The target is the bacterial large ribosomal subunit protein uL22.

Target sequence: MTATAALRHLRMSPRKLRPLCNEVRGKKVGDAVSFLMACRRKAAVPLLKLVRSAVANADRKGGVDVDNLYIRELLCDQGVTMKRWLTRAKGSASPILKRSSHLKVVLDEFTQ

Starting minibinder sequence: SERSRIRVLIYSAMIYFFDYMMKVEHGDDPDAVQRVKDDLLATLQDIEDRGAAGDPAYRQVRAMTEAFIASQ

Co-folded model of the target and the binder:
């Protein structure tokens, strides 16, 4: 059994998200939640929300031991990059890049 | 199952608490802070309403929530 969740158009750079994704990929849900809460980074918040959504989806399907779920896949793709302009002291403008991300998680059971 | 549902609710409460704490620490929009606080408290109440107030993980997240709110 698998359960998925996605978070699109997250206004956070993939550079902040991917290290955390790499750390939790393959972990049981409980271990992933513990890791993300302990790291105390702002990027952990959307990953925790994503995992919560996927766990809730798994629970709705029924017949699932949520303590036996693990992160089979966790994808972080680059989203739209927006340009903002910062006025500099010389009266010129400098572009600021506002990056975004798309997240997807796939949970599966350790069934044997 | 009811056990599985209670586990999901406890995970949700832990995640809402972390989100709440992070929003307060970063000075986020007060309305967003209040919404996550309300979601957290509602989730804790739901766990109690289901008769799981004795769960050690529930007691821990409830205690952390109470302590954090009191510190504000």
């Amino acid at each position: 059994m698998t359960a998925t969740a996605a978070l699109r158009h997250l206004r956070m750079s993939p550079r902040k998200l991917r290290p955390l994704c790499n750390e939790v990929r393959g972990k049981k849900v409980g271990d992933a939640v513990s890791f993300l809460m302990a790291c105390r980074r702002k990027a952990a918040v959307p990953l925790l929300k994503l995992v919560r959504s996927a766990v809730a989806n798994a629970d709705r399907k029924g017949g699932v031991d949520v303590d036996n779920l693990y992160i089979r896949e966790l994808l972080c793709d680059q989203g739209v990059t927006m340009k903002r302009w910062l006025t500099r002291a010389k009266g010129s403008a400098s572009p600021i890049l506002k990056r975004s991300s798309h997240l997807k998680v796939v949970l599966d059971e350790f069934t044997q | 199952s009811e056990r599985s549902r209670i586990r999901v609710l406890i995970y949700s409460a832990m995640i809402y608490f972390f989100d709440y704490m992070m929003k307060v620490e970063h000075g986020d929009d007060p309305d967003a802070v209040q919404r996550v606080k309300d979601d957290l408290l509602a989730t804790l109440q739901d766990i109690e309403d289901r008769g799981a107030a004795g769960d050690p993980a529930y007691r821990q997240v409830r205690a952390m929530t109470e302590a954090f709110i009191a510190s504000q």

All structures and changes in binding described here are computational predictions, and none was measured in a laboratory.

What happens to binding when the binder has leucine in place of Arg5, glutamine in place of Arg7, histidine in place of Ile15 and tyrosine in place of Asp19? A steep predicted decline. Arg5, Arg7 and Asp19 form salt bridges with the target's Asp59, Asp67 and Lys49, while Ile15 rests against its Leu48 and Arg52. The mutant cannot be placed reliably, plausibly because three charge pairs vanish together. The starting design remains the incumbent, the best so far and the basis for the next mutant.

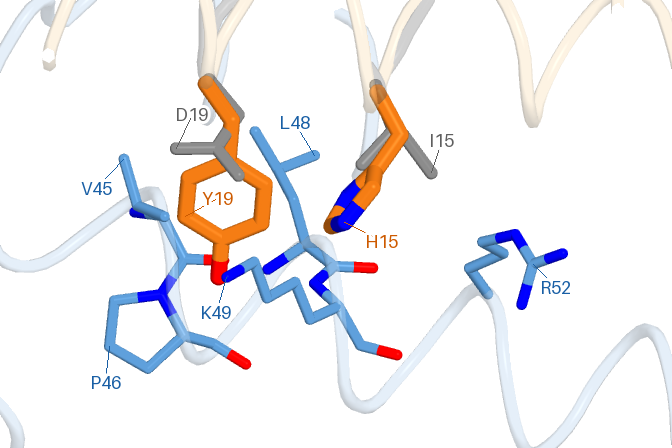
Histidine in place of Ile15 and tyrosine in place of Asp19 are laid onto the earlier pose, with old side chains gray, new ones orange and target residues, including Leu48, Lys49 and Arg52, blue. The close-ups each come from a single predicted structure, whose polar contacts are dashed; the discussion ignores those that don't recur across predictions.

Does binding rise with arginine in place of Ser4, histidine in place of Arg7, phenylalanine in place of Met14 and valine in place of Phe18? It doesn't; predicted binding falls sharply. In the incumbent, Ser4 hydrogen-bonds to the target's Asp59 and Val64, Met14 touches its Met37, and Phe18 nestles among its Met37, Arg40, Ala44, Val45 and Leu48. Valine may be too small for that pocket, but no dependable complex emerges to show it.

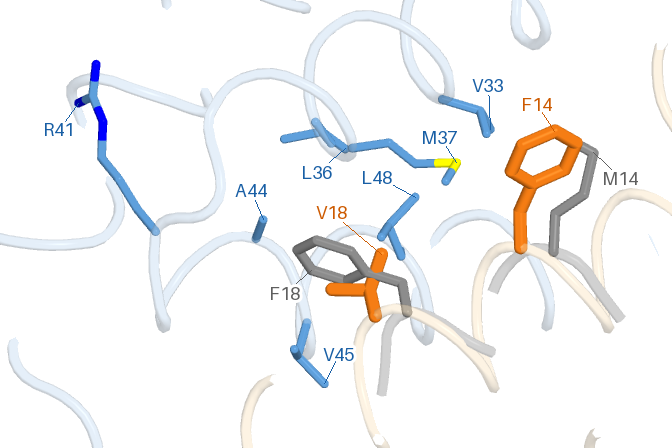
Valine in place of Phe18 and phenylalanine in place of Met14 appear near the target's Val33, Met37 and Leu48.

Is the binder better, worse or equivalent with tyrosine in place of Arg7 and phenylalanine in place of Ser12? Far worse, by prediction. Tyrosine cannot reproduce the salt bridge to the target's Asp67, and phenylalanine may crowd its Arg52, which serine only grazes. Both explanations are tentative, since the mutant's position on the target is uncertain.

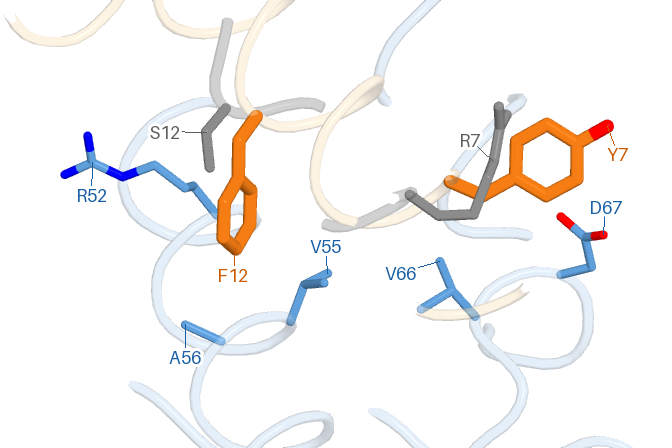
Phenylalanine in place of Ser12 and tyrosine in place of Arg7 are shown with the target's Arg52, Val66 and Asp67.

What is the consequence of asparagine in place of Ser4? A predicted improvement. Asparagine keeps the hydrogen bond to the backbone of the target's Val64, drops the one to its Asp59 and leans against its Val66. The longer, still neutral side chain seems to fit this loop better, even though binder Val8 loses touch with the target's Val55. This mutant becomes the incumbent.

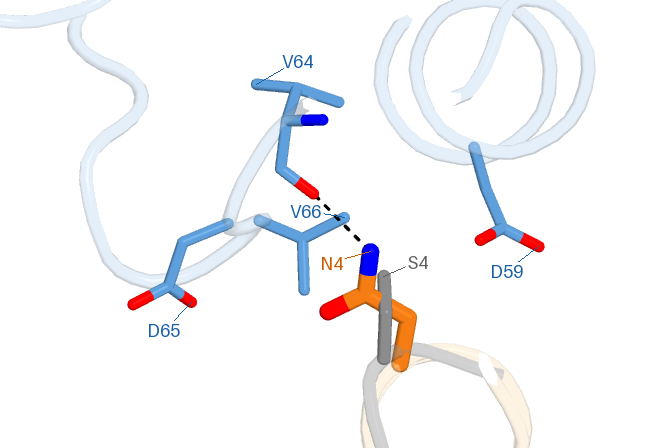
Asparagine in place of Ser4 sits beside the target's Asp59, Val64, Asp65 and Val66.

Do alanine in place of Val8 and isoleucine in place of Met22 raise binding? They don't; they are predicted to lower it. Val8 lies against the target's Asp59, whereas alanine only brushes its Val55. Met22 spans the target's Arg40, Arg41, Lys42 and Val45, of which isoleucine here reaches only Val45. Binder Ser12 gains contact with the target's Arg52, apparently too little to offset the thinner packing.

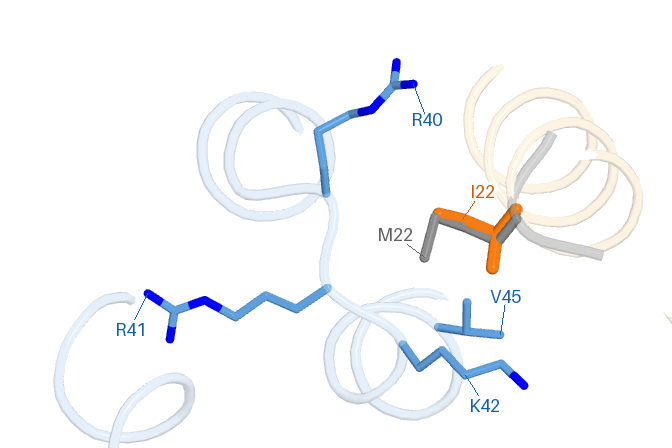
Isoleucine in place of Met22 is drawn with the target's Arg40, Arg41, Lys42 and Val45.

How does a mutant with aspartate in place of Asn4 and glutamine in place of Met14 compare? It is a worse binder in the prediction. Glutamine preserves the contact with the target's Met37. Aspartate still meets the target's Val66, but loses the backbone hydrogen bond and brings negative charge near its Asp59 and Asp65. Repulsion is a reasonable explanation, though the two changes are not separated.

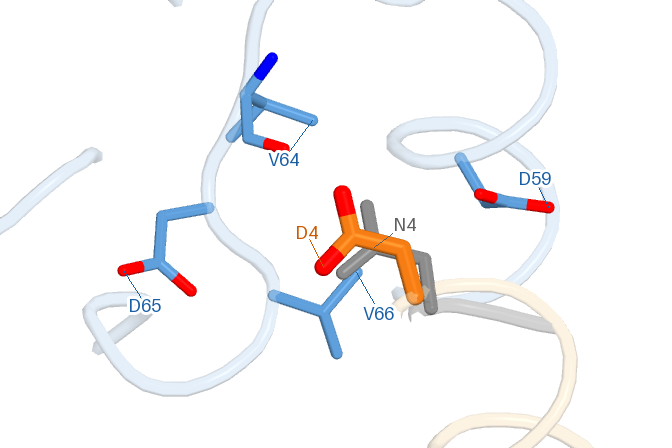
Aspartate in place of Asn4 appears with the target's Asp59, Val64, Asp65 and Val66.

What follows from asparagine in place of Arg7 and tryptophan in place of Phe18? A large decline in computed binding. Arg7 lies along the target's Val66 and pairs with its Asp67, a role for which asparagine lacks both reach and charge. Tryptophan may also overfill the pocket around Phe18. Without a trustworthy bound structure, neither idea can be confirmed.

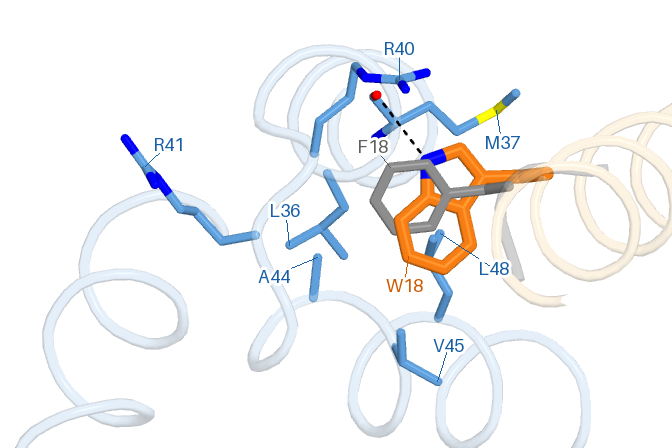
Tryptophan in place of Phe18 is shown among the target's Met37, Arg40, Ala44, Val45 and Leu48.

Is binding strengthened by aspartate in place of Asn4, isoleucine in place of Val8, threonine in place of Ile15 and proline in place of Glu25? It isn't; modelled binding is much weaker. No clear docking arrangement appears. Aspartate again puts negative charge at a position facing acidic target residues, while proline removes Glu25's salt bridge to the target's Arg40 and may distort the binder's first helix. No single change can be blamed.

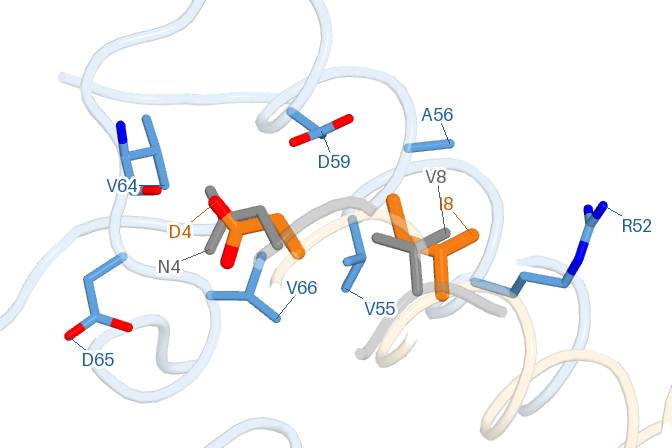
Aspartate in place of Asn4 and isoleucine in place of Val8 are drawn near the target's Val55, Asp59 and Asp65.

Better, worse or equivalent: histidine in place of Arg7, phenylalanine in place of Tyr11, histidine in place of Phe18 and glutamate in place of Asp19? Much worse, as computed. Arg7 and Tyr11 both engage the target's Asp67, one by a salt bridge and the other by a hydrogen bond. Removing the charge and the hydroxyl together may release that loop, although the mutant's own contacts cannot be read with confidence.

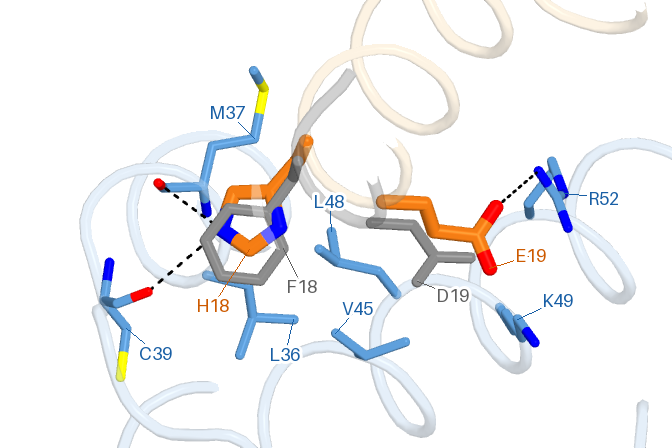
Histidine in place of Phe18 and glutamate in place of Asp19 appear with the target's Met37, Cys39, Leu48 and Lys49.

What effect do tyrosine in place of Phe18 and glutamate in place of Asp19 have on binding? Essentially none is predicted. Tyrosine keeps the pocket contacts and adds hydrogen bonds to the backbone of the target's Arg40 and Arg41. Glutamate retains the salt bridge to the target's Lys49 and reaches its Val45, and binder Lys23 no longer sits near that lysine's like charge. These apparent gains do not explain the flat result, and the incumbent stays.

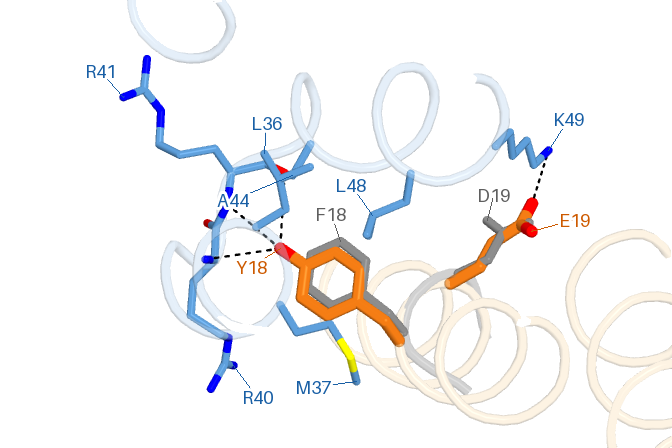
Tyrosine in place of Phe18 and glutamate in place of Asp19 are shown beside the target's Arg40, Arg41, Leu48 and Lys49.

Do histidine in place of Phe18 and glutamine in place of Met64 make a better, worse or equivalent binder? A worse one, in the model. Histidine hydrogen-bonds to the backbone of the target's Cys39, but keeps only Met37 and Leu48 among the ring's packing partners. Binder Asp19 also loses its salt bridge to the target's Lys49. Position 64, on the binder's third helix, has no stable contact either way, so the losses around the pocket seem the likelier cause.

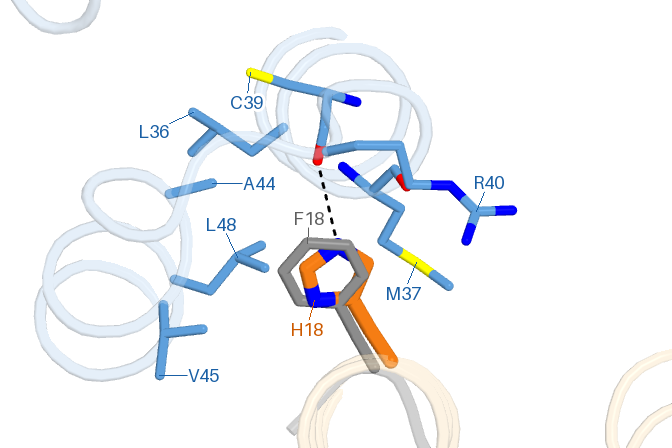
Histidine in place of Phe18 is drawn among the target's Met37, Cys39, Val45 and Leu48.

What do threonine in place of Ile15 and glutamate in place of Asp19 do for the binder? They make it far better, by prediction. Threonine stays against the target's Leu48 and exchanges its Arg52 for Lys49, while glutamate pairs with that lysine and touches the target's Val45. Binder Val8 gains the target's Val55 and Ala56, and binder Tyr11 also reaches Val55. Binder Lys23 sheds its like-charge neighbour, though Met22 loses the target's Lys42. A smaller residue at 15 may let the helix settle closer, but the gain belongs to the pair, and both are carried forward in the new incumbent.

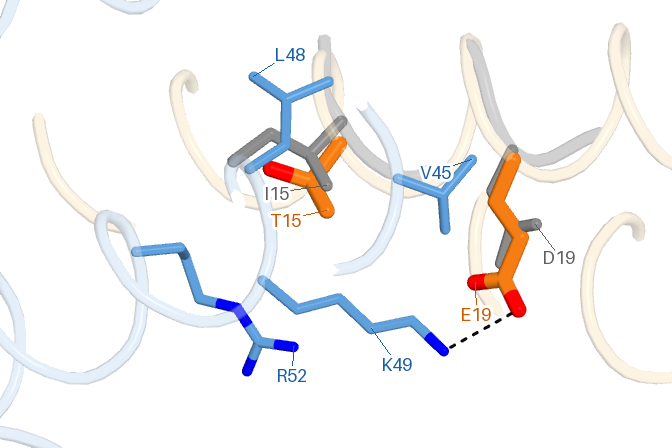
Threonine in place of Ile15 and glutamate in place of Asp19 appear with the target's Val45, Leu48, Lys49 and Arg52.

What comes of glutamine in place of Met14 and histidine in place of Phe18? A decline in predicted binding. Glutamine touches the target's Val33 and Met37, as methionine does. Histidine adds hydrogen bonds to the backbone of the target's Leu36 and Cys39 but lets go of its Val45. Binder Ser12 loses the target's Arg52, while binder Met22 and Met64 gain its Arg40 and Met37. Burying polar groups may carry a cost, but these mixed contacts give no clear explanation.

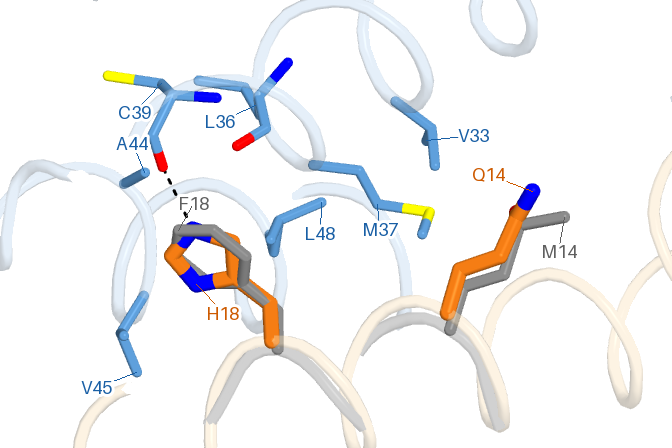
Histidine in place of Phe18 and glutamine in place of Met14 are shown with the target's Val33, Leu36, Met37 and Cys39.

Does binding increase with tyrosine in place of Arg7, glutamate in place of Val8, methionine in place of Phe18 and aspartate in place of Glu25? It doesn't; it is expected to drop. The binder sits differently, with tyrosine at the target's Arg52, Ser53 and Ala56 instead of arginine's partners, Val66 and Asp67. Glutamate keeps none of Val8's packing, methionine misses the target's Leu48, and aspartate preserves the salt bridge to its Arg40. Losing the anchors at 7 and 8 could account for the shift.

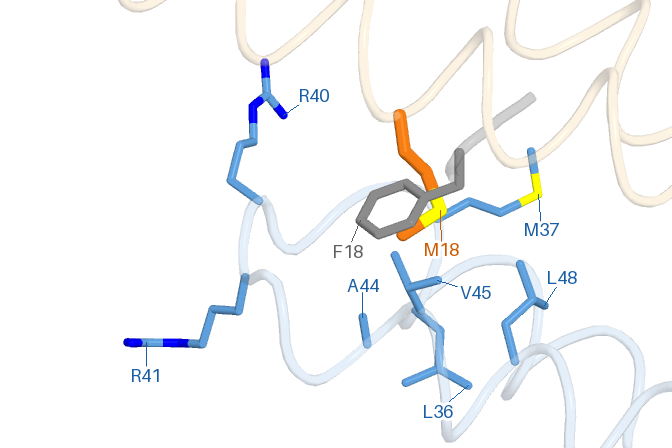
Methionine in place of Phe18 appears among the target's Met37, Ala44, Val45 and Leu48.

Is methionine in place of Leu41 better, worse or equivalent? About equivalent in predicted binding. This position lies on the binder's second helix, and neither side chain makes lasting contact with the target, which fits the lack of effect. The incumbent keeps leucine.

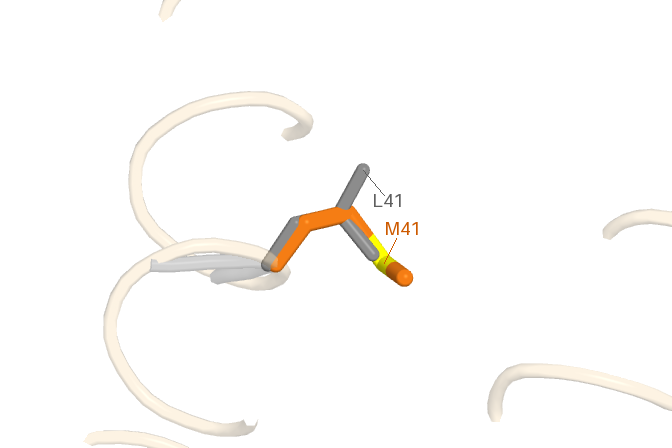
Methionine in place of Leu41 is shown with no target residue near enough to draw.

With Thr15 and Glu19 now in the binder, what is the effect of histidine in place of Phe18 and glutamine in place of Met64? Virtually none, as modelled. Histidine keeps all of phenylalanine's packing partners, including the target's Val45, and hydrogen-bonds to the backbone of its Leu36 and Cys39. Binder Glu19 slips off Val45, binder Met22 gains the target's Arg40, and either residue at 64 only skims its Met37. The same pair was harmful earlier, so its surroundings appear to matter. The incumbent is unchanged.

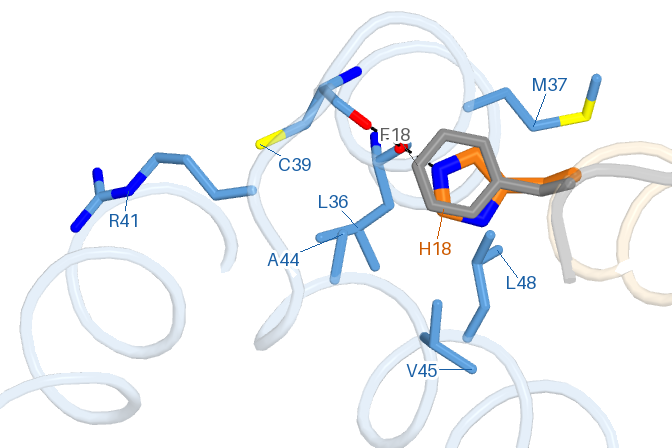
Histidine in place of Phe18 is drawn with the target's Leu36, Met37, Cys39 and Val45.

Does tryptophan in place of Met22 raise binding? It doesn't; it lowers predicted binding. Methionine rests on the target's Val45, whereas tryptophan leaves it for the loop residues Arg40, Arg41 and Lys42. Contact with this charged loop appears to be a poor substitute for hydrophobic packing against the valine.

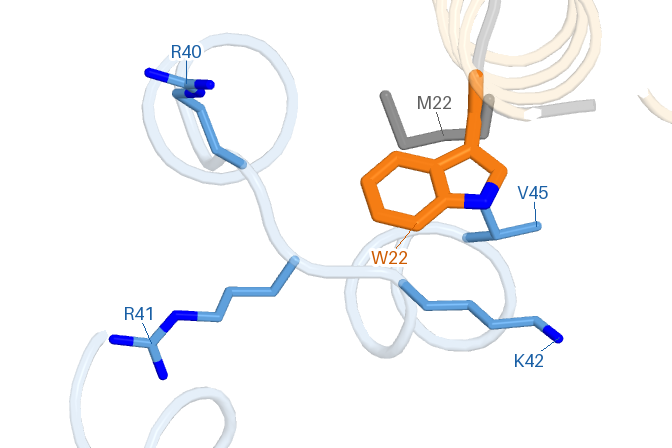
Tryptophan in place of Met22 appears beside the target's Arg40, Arg41, Lys42 and Val45.

How does the binder fare with lysine in place of Arg3, glutamine in place of Met14, histidine in place of Phe18 and isoleucine in place of Met22? It is predicted to be better, and becomes the incumbent. Lysine keeps the salt bridges to the target's Asp65 and Asp67, and glutamine the contacts with its Val33 and Met37. Histidine bonds to the backbone of the target's Leu36 and Cys39 without losing Val45. Isoleucine holds that valine too and adds the target's Arg40 and Lys42. Elsewhere, binder Met64 gains the target's Met37, while Ser12 stops packing against its Arg52. Because the changes at 14 and 18 were unfavorable by themselves, those at 3 and 22 together make the difference, perhaps through isoleucine's broader packing in this setting.

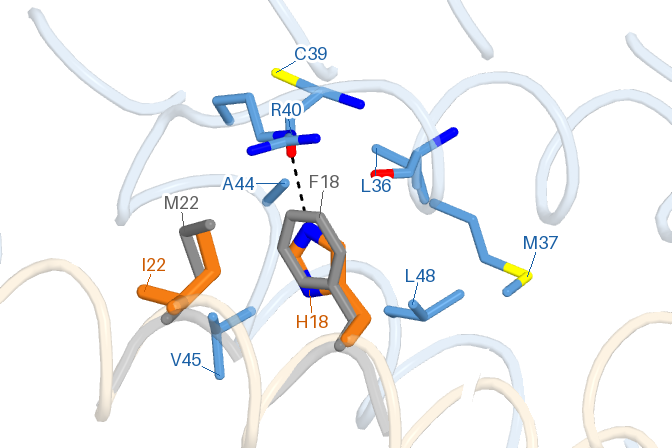
Histidine in place of Phe18 and isoleucine in place of Met22 are shown with the target's Leu36, Cys39, Arg40 and Val45.

This mutant is the best design overall, and is predicted to bind far better than the starting one.

Final sequence: SEKNRIRVLIYSAQTYFHEYMIKVEHGDDPDAVQRVKDDLLATLQDIEDRGAAGDPAYRQVRAMTEAFIASQ

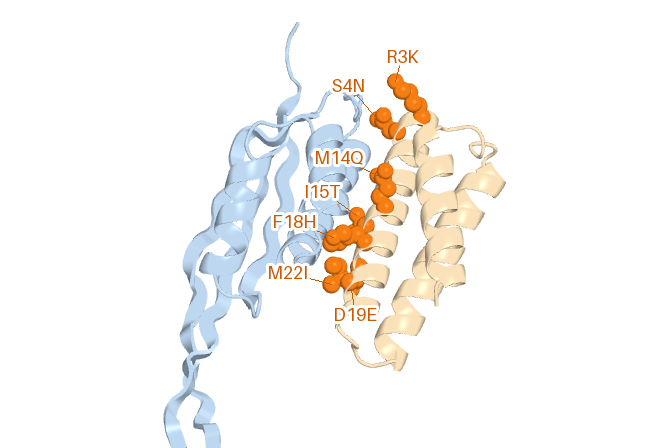
The whole final complex shows the target in pale blue and the binder in pale orange, with side chains that differ from the start as orange spheres.

The predictions favor a binder whose first helix carries the interface, with charges that complement the target's. Near the target's Asp59, Asp65 and Asp67, they favor positive residues at binder positions 3, 5 and 7, and neutral asparagine at 4 to hydrogen-bond to the loop backbone. Every mutant lacking Arg7 fares worse, although each has other changes too. Farther along, binder Glu19 and Glu25 pair with the target's Lys49 and Arg40.

Between these charges, the favored design covers the target's Val55 with Val8 and Tyr11, and combines compact Thr15 with Glu19. Binder position 18 suits a medium-sized ring between the target's Met37, Ala44, Val45 and Leu48. Phenylalanine or tyrosine serves, as does histidine in complexes where it keeps Val45 and bonds to the backbone. Position 22 suits a hydrophobic side chain that also holds that valine.

The predictions argue directly against tryptophan at 22. Less firmly, since these come in combination with other changes, they argue against aspartate at 4, alanine or glutamate at 8, phenylalanine at 12, valine or tryptophan at 18, and proline within the binding helix.